Researcher: This site mixes greasy and charged side chains with strands whose backbone can take hydrogen-bond partners, so a binder has to make up for the water it displaces from each. The target is an F-box associated domain-containing protein from Brassica, and the design is a 90-residue minibinder.

Target sequence: MFEFSCVIENVRYYYGDKGFLWYDEKLKDWRTINGLGLLVRHCRGGSGKIEMADYSGKLLMIWDKYKQYKHHPEKKIWCALIAFEKRNNDDEVWGKVEWANIVRTVPNSCVLLRSEIQAV

Starting binder: QNYVPPDVDSEAGLRRLKEKIKKGGGALYRLIKLELKPKKEDEEEEGQEIEIYIGLKDPKQSKKETLEAMAADTDDPKLKAALLAEAAKQ

Co-folded model of the target and the binder:
Amino acid sequence: MFEFSCVIENVRYYYGDKGFLWYDEKLKDWRTINGLGLLVRHCRGGSGKIEMADYSGKLLMIWDKYKQYKHHPEKKIWCALIAFEKRNNDDEVWGKVEWANIVRTVPNSCVLLRSEIQAV
Amino acid sequence: QNYVPPDVDSEAGLRRLKEKIKKGGGALYRLIKLELKPKKEDEEEEGQEIEIYIGLKDPKQSKKETLEAMAADTDDPKLKAALLAEAAKQ
């Protein structure tokens, strides 16, 4: 049901029920991004709401993840940075999780609003 | 350069982190805004906004460490085993 997308360096990326996809302009169709299957399975453990943002040519992805035993009152907020690489003469896109961390523990009722880039 | 600072729980800790980044020449910093809101919208607007700062300096995390961290927080035994198996290949 949930659909999320962003544009990074002129490539359209999509995340949803079929995992991560990229839009191939030559084929005018969406294609699966290789290498991210374990990340997709990990992301499915939450509410289904995520944030995707361009972070200097890489994908910053933020999601929540519930604990599985019932009545646990808190969930984890995860953040990951994903680099993309074209391979096989630009016929494939591969993703690599460069890092992933829990960034906060919050009550289950917490909802993700947005992320922004800031200079300090 | 990419950097993921520890989550900070105090205003003093956050101020020290921001100052350290500025002394290093200033850097892009990703601010993540979350809101703690009741699930029901008919209650008063009592949400609290949470700010999480992610620096852009080099994170000290290997591929193996990343996969192990994801596995440690995973309850699904099939996914946990898959994450640990991939970590062992690194």
């Amino acid at each position: 049901m949930f659909e999320f997308s962003c544009v990074i360096e002129n490539v359209r990326y999509y995340y949803g029920d079929k995992g991560f996809l990229w839009y191939d302009e030559k084929l005018k169709d969406w294609r699966t991004i290789n290498g991210l299957g374990l990340l997709v399975r990990h992301c499915r453990g939450g509410s289904g709401k995520i944030e995707m943002a361009d972070y200097s040519g890489k994908l910053l992805m933020i999601w929540d993840k519930y604990k599985q035993y019932k009545h646990h009152p808190e969930k984890k907020i995860w953040c990951a940075l994903i680099a993309f690489e074209k391979r096989n003469n630009d016929d494939e896109v591969w993703g690599k999780v460069e890092w992933a961390n829990i960034v906060r523990t919050v009550p289950n009722s917490c909802v993700l609003l947005r992320s922004e880039i800031q200079a300090v | 350069q990419n950097y993921v600072p520890p989550d900070v729980d105090s205003e003093a800790g956050l101020r020290r982190l921001k100052e350290k980044i500025k002394k290093g020449g200033g850097a892009l910093y990703r601010l993540i805004k979350l809101e703690l809101k009741p699930k029901k919208e008919d209650e008063e607007e009592e949400g609290q906004e949470i700010e999480i700062y992610i620096g852009l300096k080099d994170p000290k995390q290997s591929k193996k460490e990343t996969l192990e961290a994801m596995a440690a927080d995973t309850d699904d035994p099939k996914l946990k085993a898959a994450l640990l198996a991939e970590a062992a290949k690194q």

Modeller: Every structure and outcome here is a computed prediction, not a laboratory measurement. Each step makes substitutions in the binder and is compared with the baseline, the best design so far.

Researcher: What's the binding verdict on I21F with R30Y?

Modeller: Indifferent: no real change is predicted, so the baseline stays. In helix 1, Phe21 rests on target Val120, which Ile21 only grazes. In strand 1, Tyr30 keeps the arginine's packing against target Tyr55, Leu60 and Ile117 but loses Glu116.

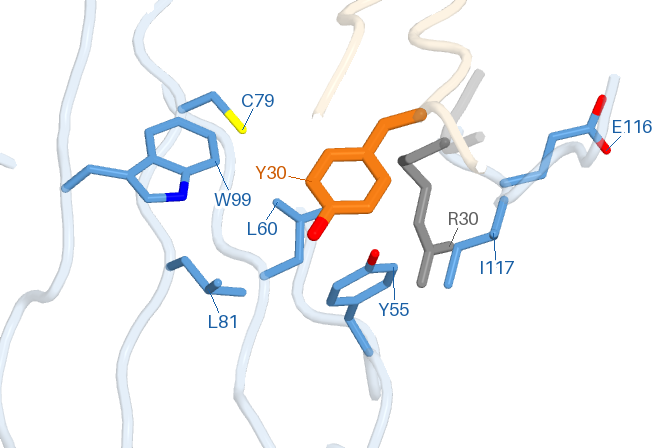
R30Y near target Tyr55, Leu60, Glu116 and Ile117, with the old side chain gray, the new one orange and target residues blue. Only one of the repeated predictions is pictured each time, with dashes for its possible hydrogen bonds; only those that persist from model to model count as bonds in the text.

Researcher: Should A27W with L79W be considered a downgrade from the baseline?

Modeller: Yes, a predicted downgrade. In the baseline, loop residue Ala27 makes a backbone hydrogen bond with target Val120, and Leu79 in helix 3 lies against target Arg41 and His42. The variant cannot be placed reliably, so its contacts are unknown.

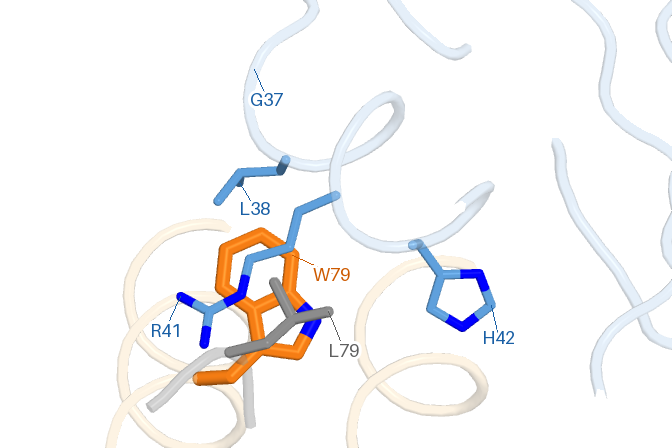
L79W with target Leu38, Arg41 and His42.

Researcher: What's the effect of E49I with L67Y on binding?

Modeller: Positive, as modelled, and this becomes the baseline. Ile49 gives up a loop salt bridge to target Arg114, while position 67 in helix 2 trades a faint contact with target Leu38 for one with Val97. Neither explains the gain, which may be indirect: binder Asp9 now pairs with target Arg104, and binder Thr66 and Asp73 gain hydrogen bonds.

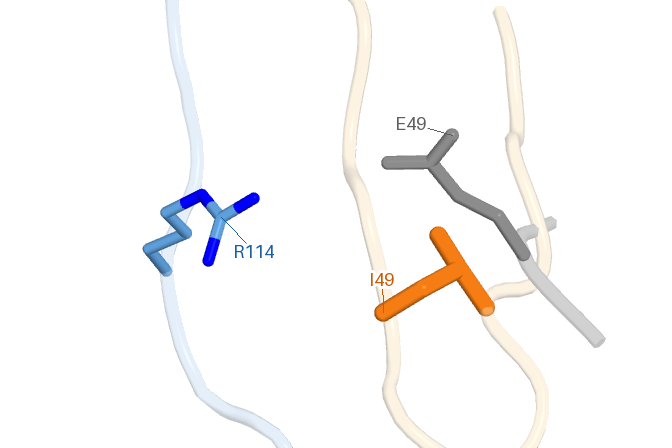
E49I with target Arg114.

Researcher: Does the K33L, E86A variant bind more tightly than the baseline?

Modeller: No, it is predicted to bind less tightly. In strand 1, Leu33 gains backbone hydrogen bonds with target Leu113 and Arg114, which the lysine only brushes. But Ala86 in helix 3 hardly reaches target Leu38, where the glutamate packs, and binder Asp9 loses its salt bridge. Those losses may outweigh the gain.

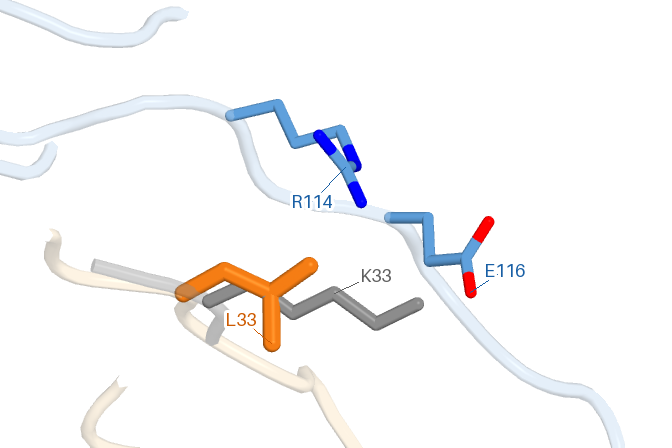
K33L with target Arg114 and Glu116.

Researcher: What's the verdict on D7T with E51N?

Modeller: Favorable: stronger predicted binding, and both carry forward. Loop position 7 exchanges a salt bridge with target Arg104 for packing on Val103, which suits threonine's methyl group. Asn51 in strand 2 loses only a marginal contact. Binder Tyr3 gains backbone hydrogen bonds to target Trp99 and Asn101, and binder Pro5 settles on that tryptophan, suggesting a better seated N-terminal loop.

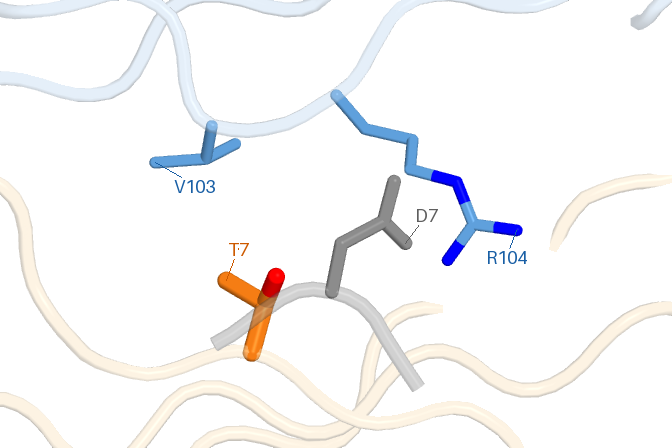
D7T with target Val103 and Arg104.

Researcher: Is A69V with L83Q a downgrade?

Modeller: No, a computed upgrade and the new baseline. In helix 2, Val69 packs against target Trp78 and Asn101, which alanine scarcely reaches, while Gln83 in helix 3 loosens a contact with target Leu38. Binder Gln61 gains a hydrogen bond to target Ala100, and binder Asp73 a salt bridge to target Lys65. Valine plausibly fills a small gap, though its contribution isn't isolated.

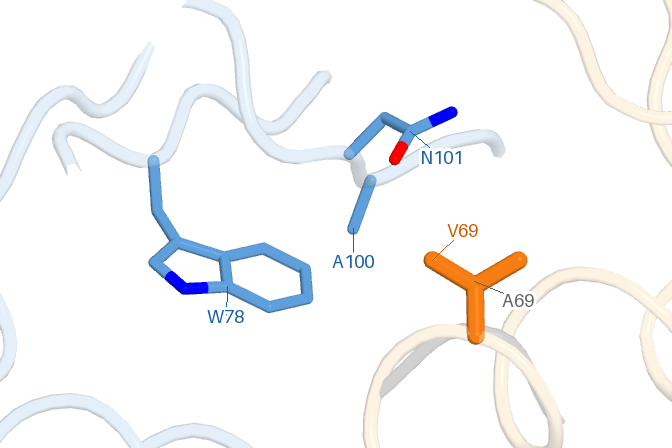
A69V with target Trp78, Ala100 and Asn101.

Researcher: What does V4P with L79F do to binding?

Modeller: Negative, and strongly so in the prediction. Beforehand, loop residue Val4 skims target Asn101 and binder Leu79 leans on target Arg41. Afterwards no dependable binding arrangement emerges. Proline restricts the backbone and phenylalanine adds bulk, so either could be responsible.

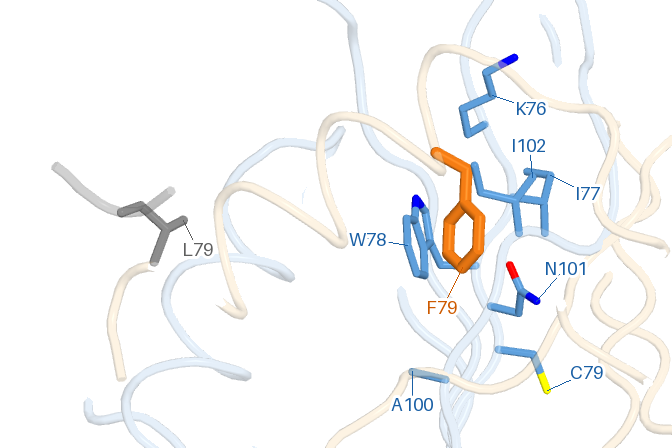
L79F, with the variant laid onto the earlier design's pose, and target Lys76, Trp78, Ala100 and Ile102.

Researcher: Does D9A with E35N tighten binding?

Modeller: No, predicted binding is far less tight. Loop residue Asp9 forms a salt bridge with target Arg104, and Glu35 in strand 1 forms one with target Arg114. The neutral replacements lose both, although Asn35 keeps the backbone pairing. Leaving those arginines without their acidic partners is a likely cause.

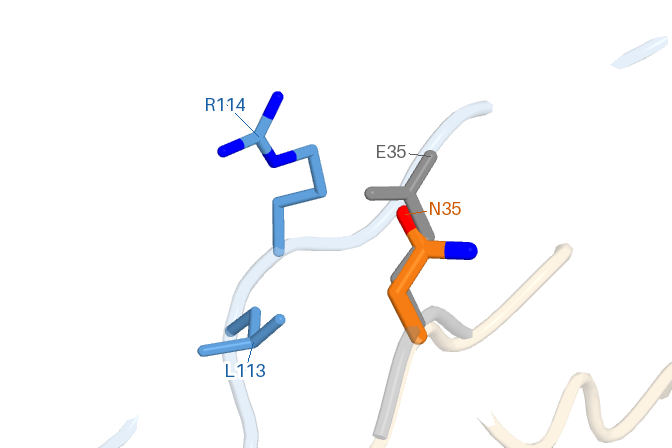
E35N with target Leu113 and Arg114.

Researcher: What's the binding verdict on I54V with V69I?

Modeller: Unfavorable: weaker binding is expected. Val54 in strand 2 still meets target Val103, and Ile69 still meets target Trp78 and Asn101, so the local contacts explain little. Elsewhere, binder Tyr3 loses its hydrogen bond to target Trp99, perhaps reflecting a small change in fit.

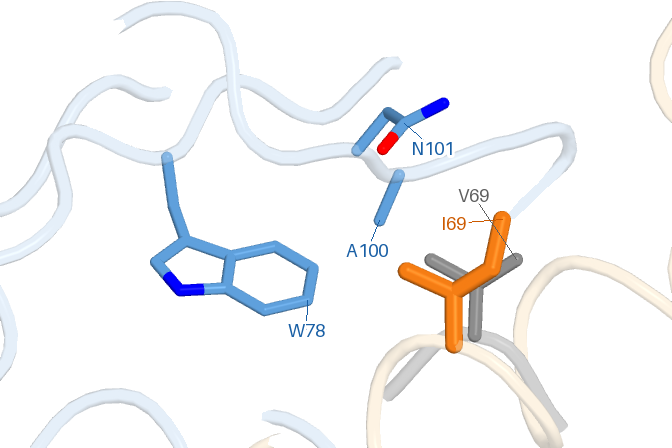
V69I with target Trp78, Ala100 and Asn101.

Researcher: Should we count L28V with L31I as a downgrade?

Modeller: Yes, a large one, as computed. Loop position 28 loses its backbone hydrogen bond to target Tyr55. Ile31 in strand 1 keeps the leucine's contacts with target Gln118 and Val120, but the binder shifts, and its Lys18 and Lys22 leave that valine. Both new side chains branch next to the backbone, which may suit this stretch poorly.

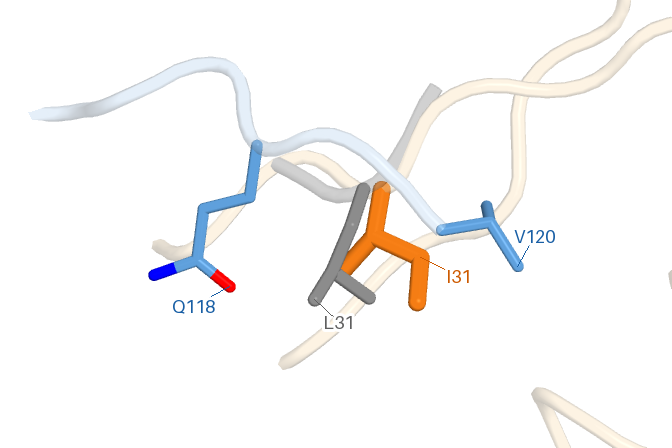
L31I with target Gln118 and Val120.

Researcher: What's the effect of I21L with Y29A?

Modeller: Positive, by prediction, so the baseline takes both. Leu21 sits on target Val120 as isoleucine does, and loop residue Ala29 just reaches it, replacing a tyrosine with no lasting target contact. The benefit may arise elsewhere: binder Leu56 gains packing on target Leu60, and binder Asp58 and Pro59 engage target Tyr55.

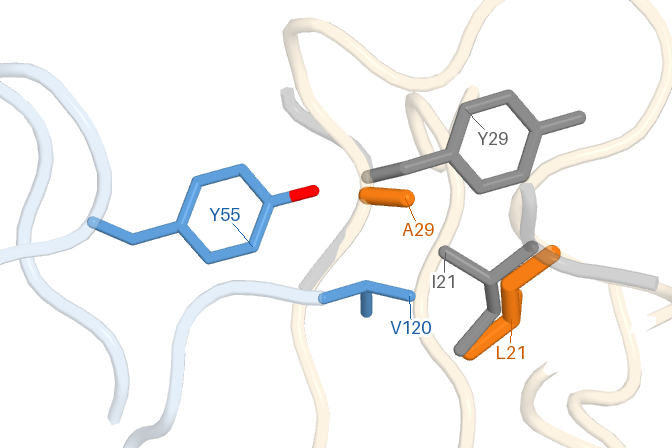
I21L and Y29A with target Tyr55 and Val120.

Researcher: Does the M70L, L79A variant hold the target more tightly?

Modeller: No, much less tightly, as modelled. Met70 in helix 2 nestles among target Leu39, His42, Trp78 and Ala100, and branched leucine contacts Leu38 in place of Leu39. Ala79 loses target Arg41, and binder Asp73 loses its salt bridge to target Lys67. Both shorter side chains may fit this patch less well.

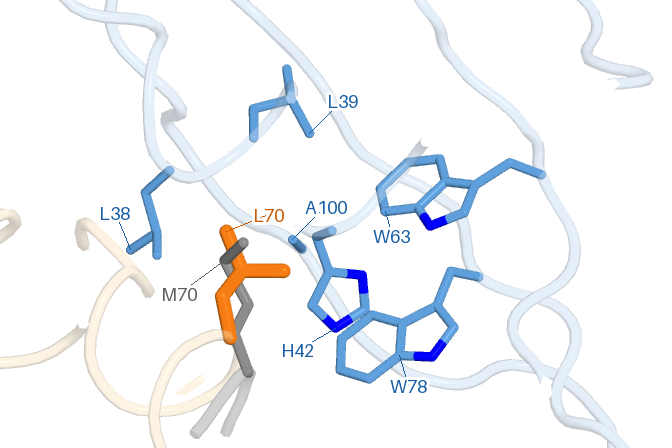
M70L with target Leu38, Leu39, His42, Trp78 and Ala100.

Researcher: And the verdict on I32V with P38L?

Modeller: Unfavorable: weaker predicted binding. Val32 in strand 1, one carbon smaller, only grazes target Leu60, where isoleucine packs. In the binder's loop, Leu38 keeps target Cys110 and adds Pro107. Poorer hydrophobic filling or the loss of proline's rigidity could be the cost.

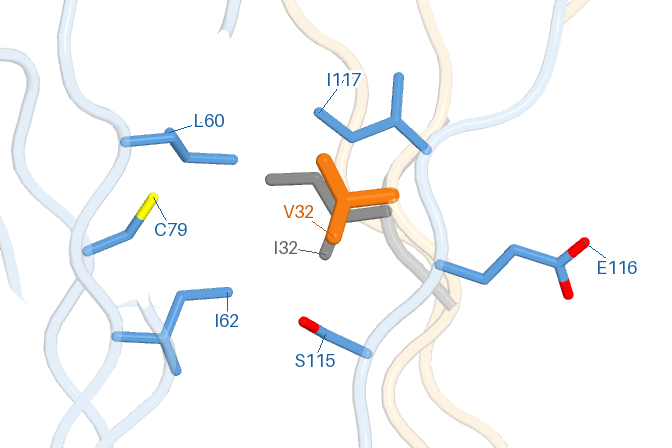
I32V with target Leu60, Ile62 and Ile117.

Researcher: Would M70F with K78A be a downgrade?

Modeller: Yes, the prediction is a severe downgrade. The variant has no trustworthy placement to inspect. In the baseline, binder Lys78 in helix 3 barely meets target Arg41, whereas binder Met70 is well surrounded, so I suspect the rigid ring fits badly there.

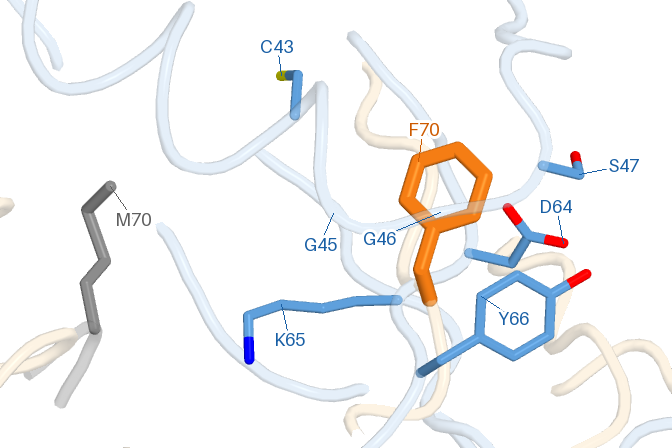
M70F, with the variant laid onto the earlier design's pose, and target Cys43, Asp64, Lys65 and Tyr66.

Researcher: How does Q61R with V69I affect binding?

Modeller: Negative, by a wide computed margin. Loop residue Arg61 stays against target Trp99 but loses glutamine's hydrogen bond to the backbone of target Ala100. Ile69 keeps valine's partners, while binder Asn2, Tyr3 and Asp58 lose hydrogen bonds. Glutamine's amide may matter, but both steps containing V69I fare worse, so it could share the blame.

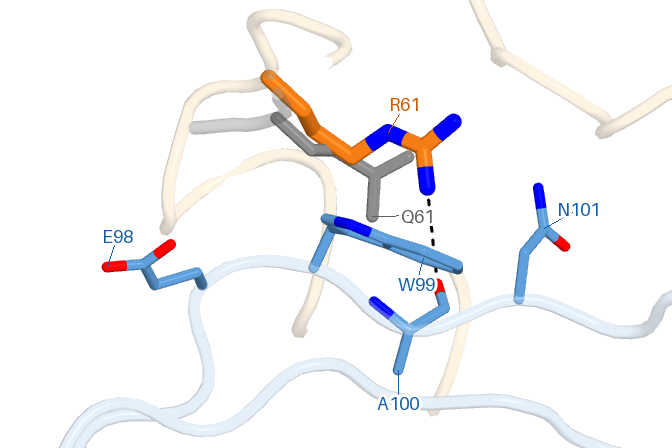
Q61R with target Trp99, Ala100 and Asn101.

Researcher: Does V8A with Y67W bind more tightly than the baseline?

Modeller: No, about as tightly in the prediction, and the baseline stays. Loop position 8 only skims target Arg104 with either side chain. Trp67 keeps tyrosine's contact with target Leu38 and adds Val97, with no evident net benefit.

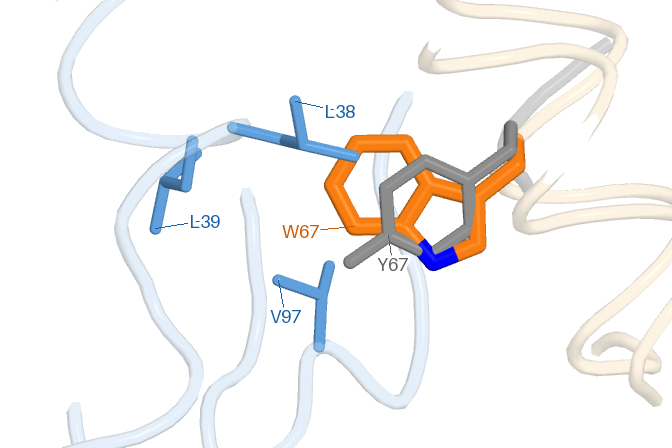
Y67W with target Leu38, Leu39 and Val97.

Researcher: What's the verdict on L21Y with P38Q?

Modeller: Unfavorable: far weaker binding is predicted. Tyr21 loses leucine's hold on target Val120, while Gln38 keeps proline's contact with target Cys110. Binder Asn2, Tyr3 and Leu28 lose hydrogen bonds. Phenylalanine at 21 is tolerated in an earlier step, so tyrosine's hydroxyl or the missing proline seems a likelier cause than ring size alone.

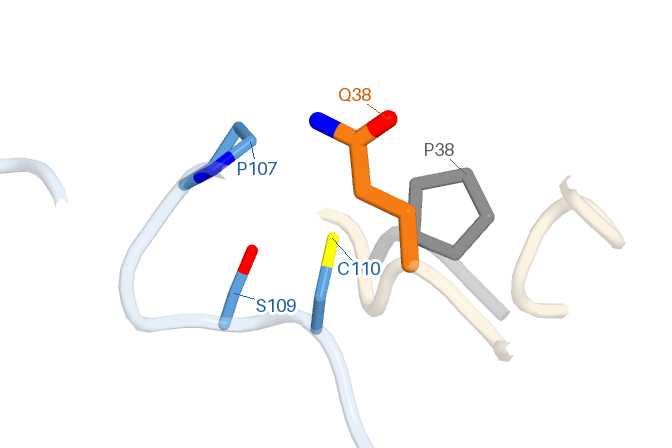
P38Q with target Pro107, Ser109 and Cys110.

Researcher: Is K37I with L79Q a downgrade from the baseline?

Modeller: Yes, a large predicted downgrade. Ile37 in strand 1 retains the backbone pairing with target Val111 and the packing on Leu113, and Gln79 still lies against target Arg41. The contacts don't explain this drop.

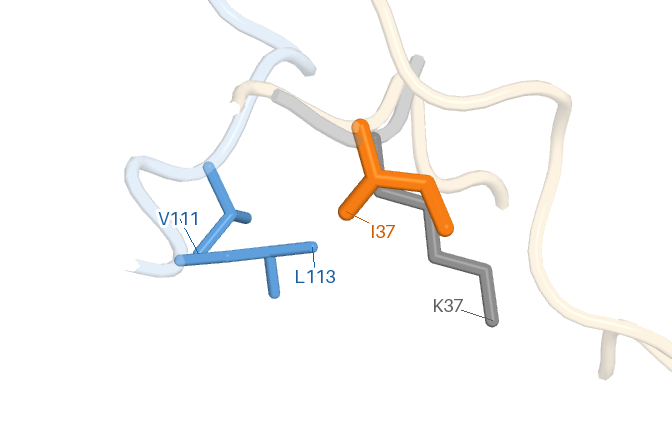
K37I with target Val111 and Leu113.

Researcher: Which design comes out best overall?

Modeller: The one carrying D7T, I21L, Y29A, E49I, E51N, L67Y, A69V and L83Q. It is predicted to bind far better than the start, with a confidently modelled interface.

Final binder: QNYVPPTVDSEAGLRRLKEKLKKGGGALARLIKLELKPKKEDEEEEGQIINIYIGLKDPKQSKKETYEVMAADTDDPKLKAAQLAEAAKQ

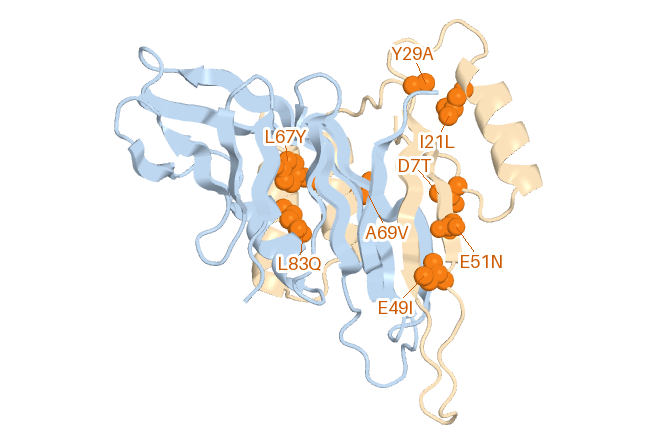
The whole final complex, with the target pale blue, the binder pale orange and side chains that differ from the start as orange spheres.

Researcher: So what does this target want from a binder?

Modeller: The predictions favor a binder strand whose backbone, at positions 31, 33, 35 and 37, pairs with the target between Val111 and Gln118. Along it, aliphatic Ile32, Leu34 and Leu36 cover target Leu60, Ile62 and Leu112, while binder Leu21 and Leu31 cover target Val120. They also favor acids opposite the target's basic residues: binder Asp9 at Arg104, Glu35 at Arg114, Asp73 at Lys65 and Lys67, and Asp75 at Lys67. Not every salt bridge is needed, since those from binder positions 7 and 49 disappear in improved designs.

Around target Trp78, the favored binder side chains are compact Val69 and flexible Met70. Around target Trp99 and Val103, they are the amide of Gln61 and an N-terminal loop presenting Tyr3 and Pro5.

The predictions disfavor every variant that replaces binder Leu79, Met70 or Pro38, or enlarges Val69 to isoleucine. They also disfavor neutralizing Asp9 and Glu35 together, and introducing beta-branched residues at 28 and 31 together. Because the substitutions come in pairs, each preference at a single position remains an inference.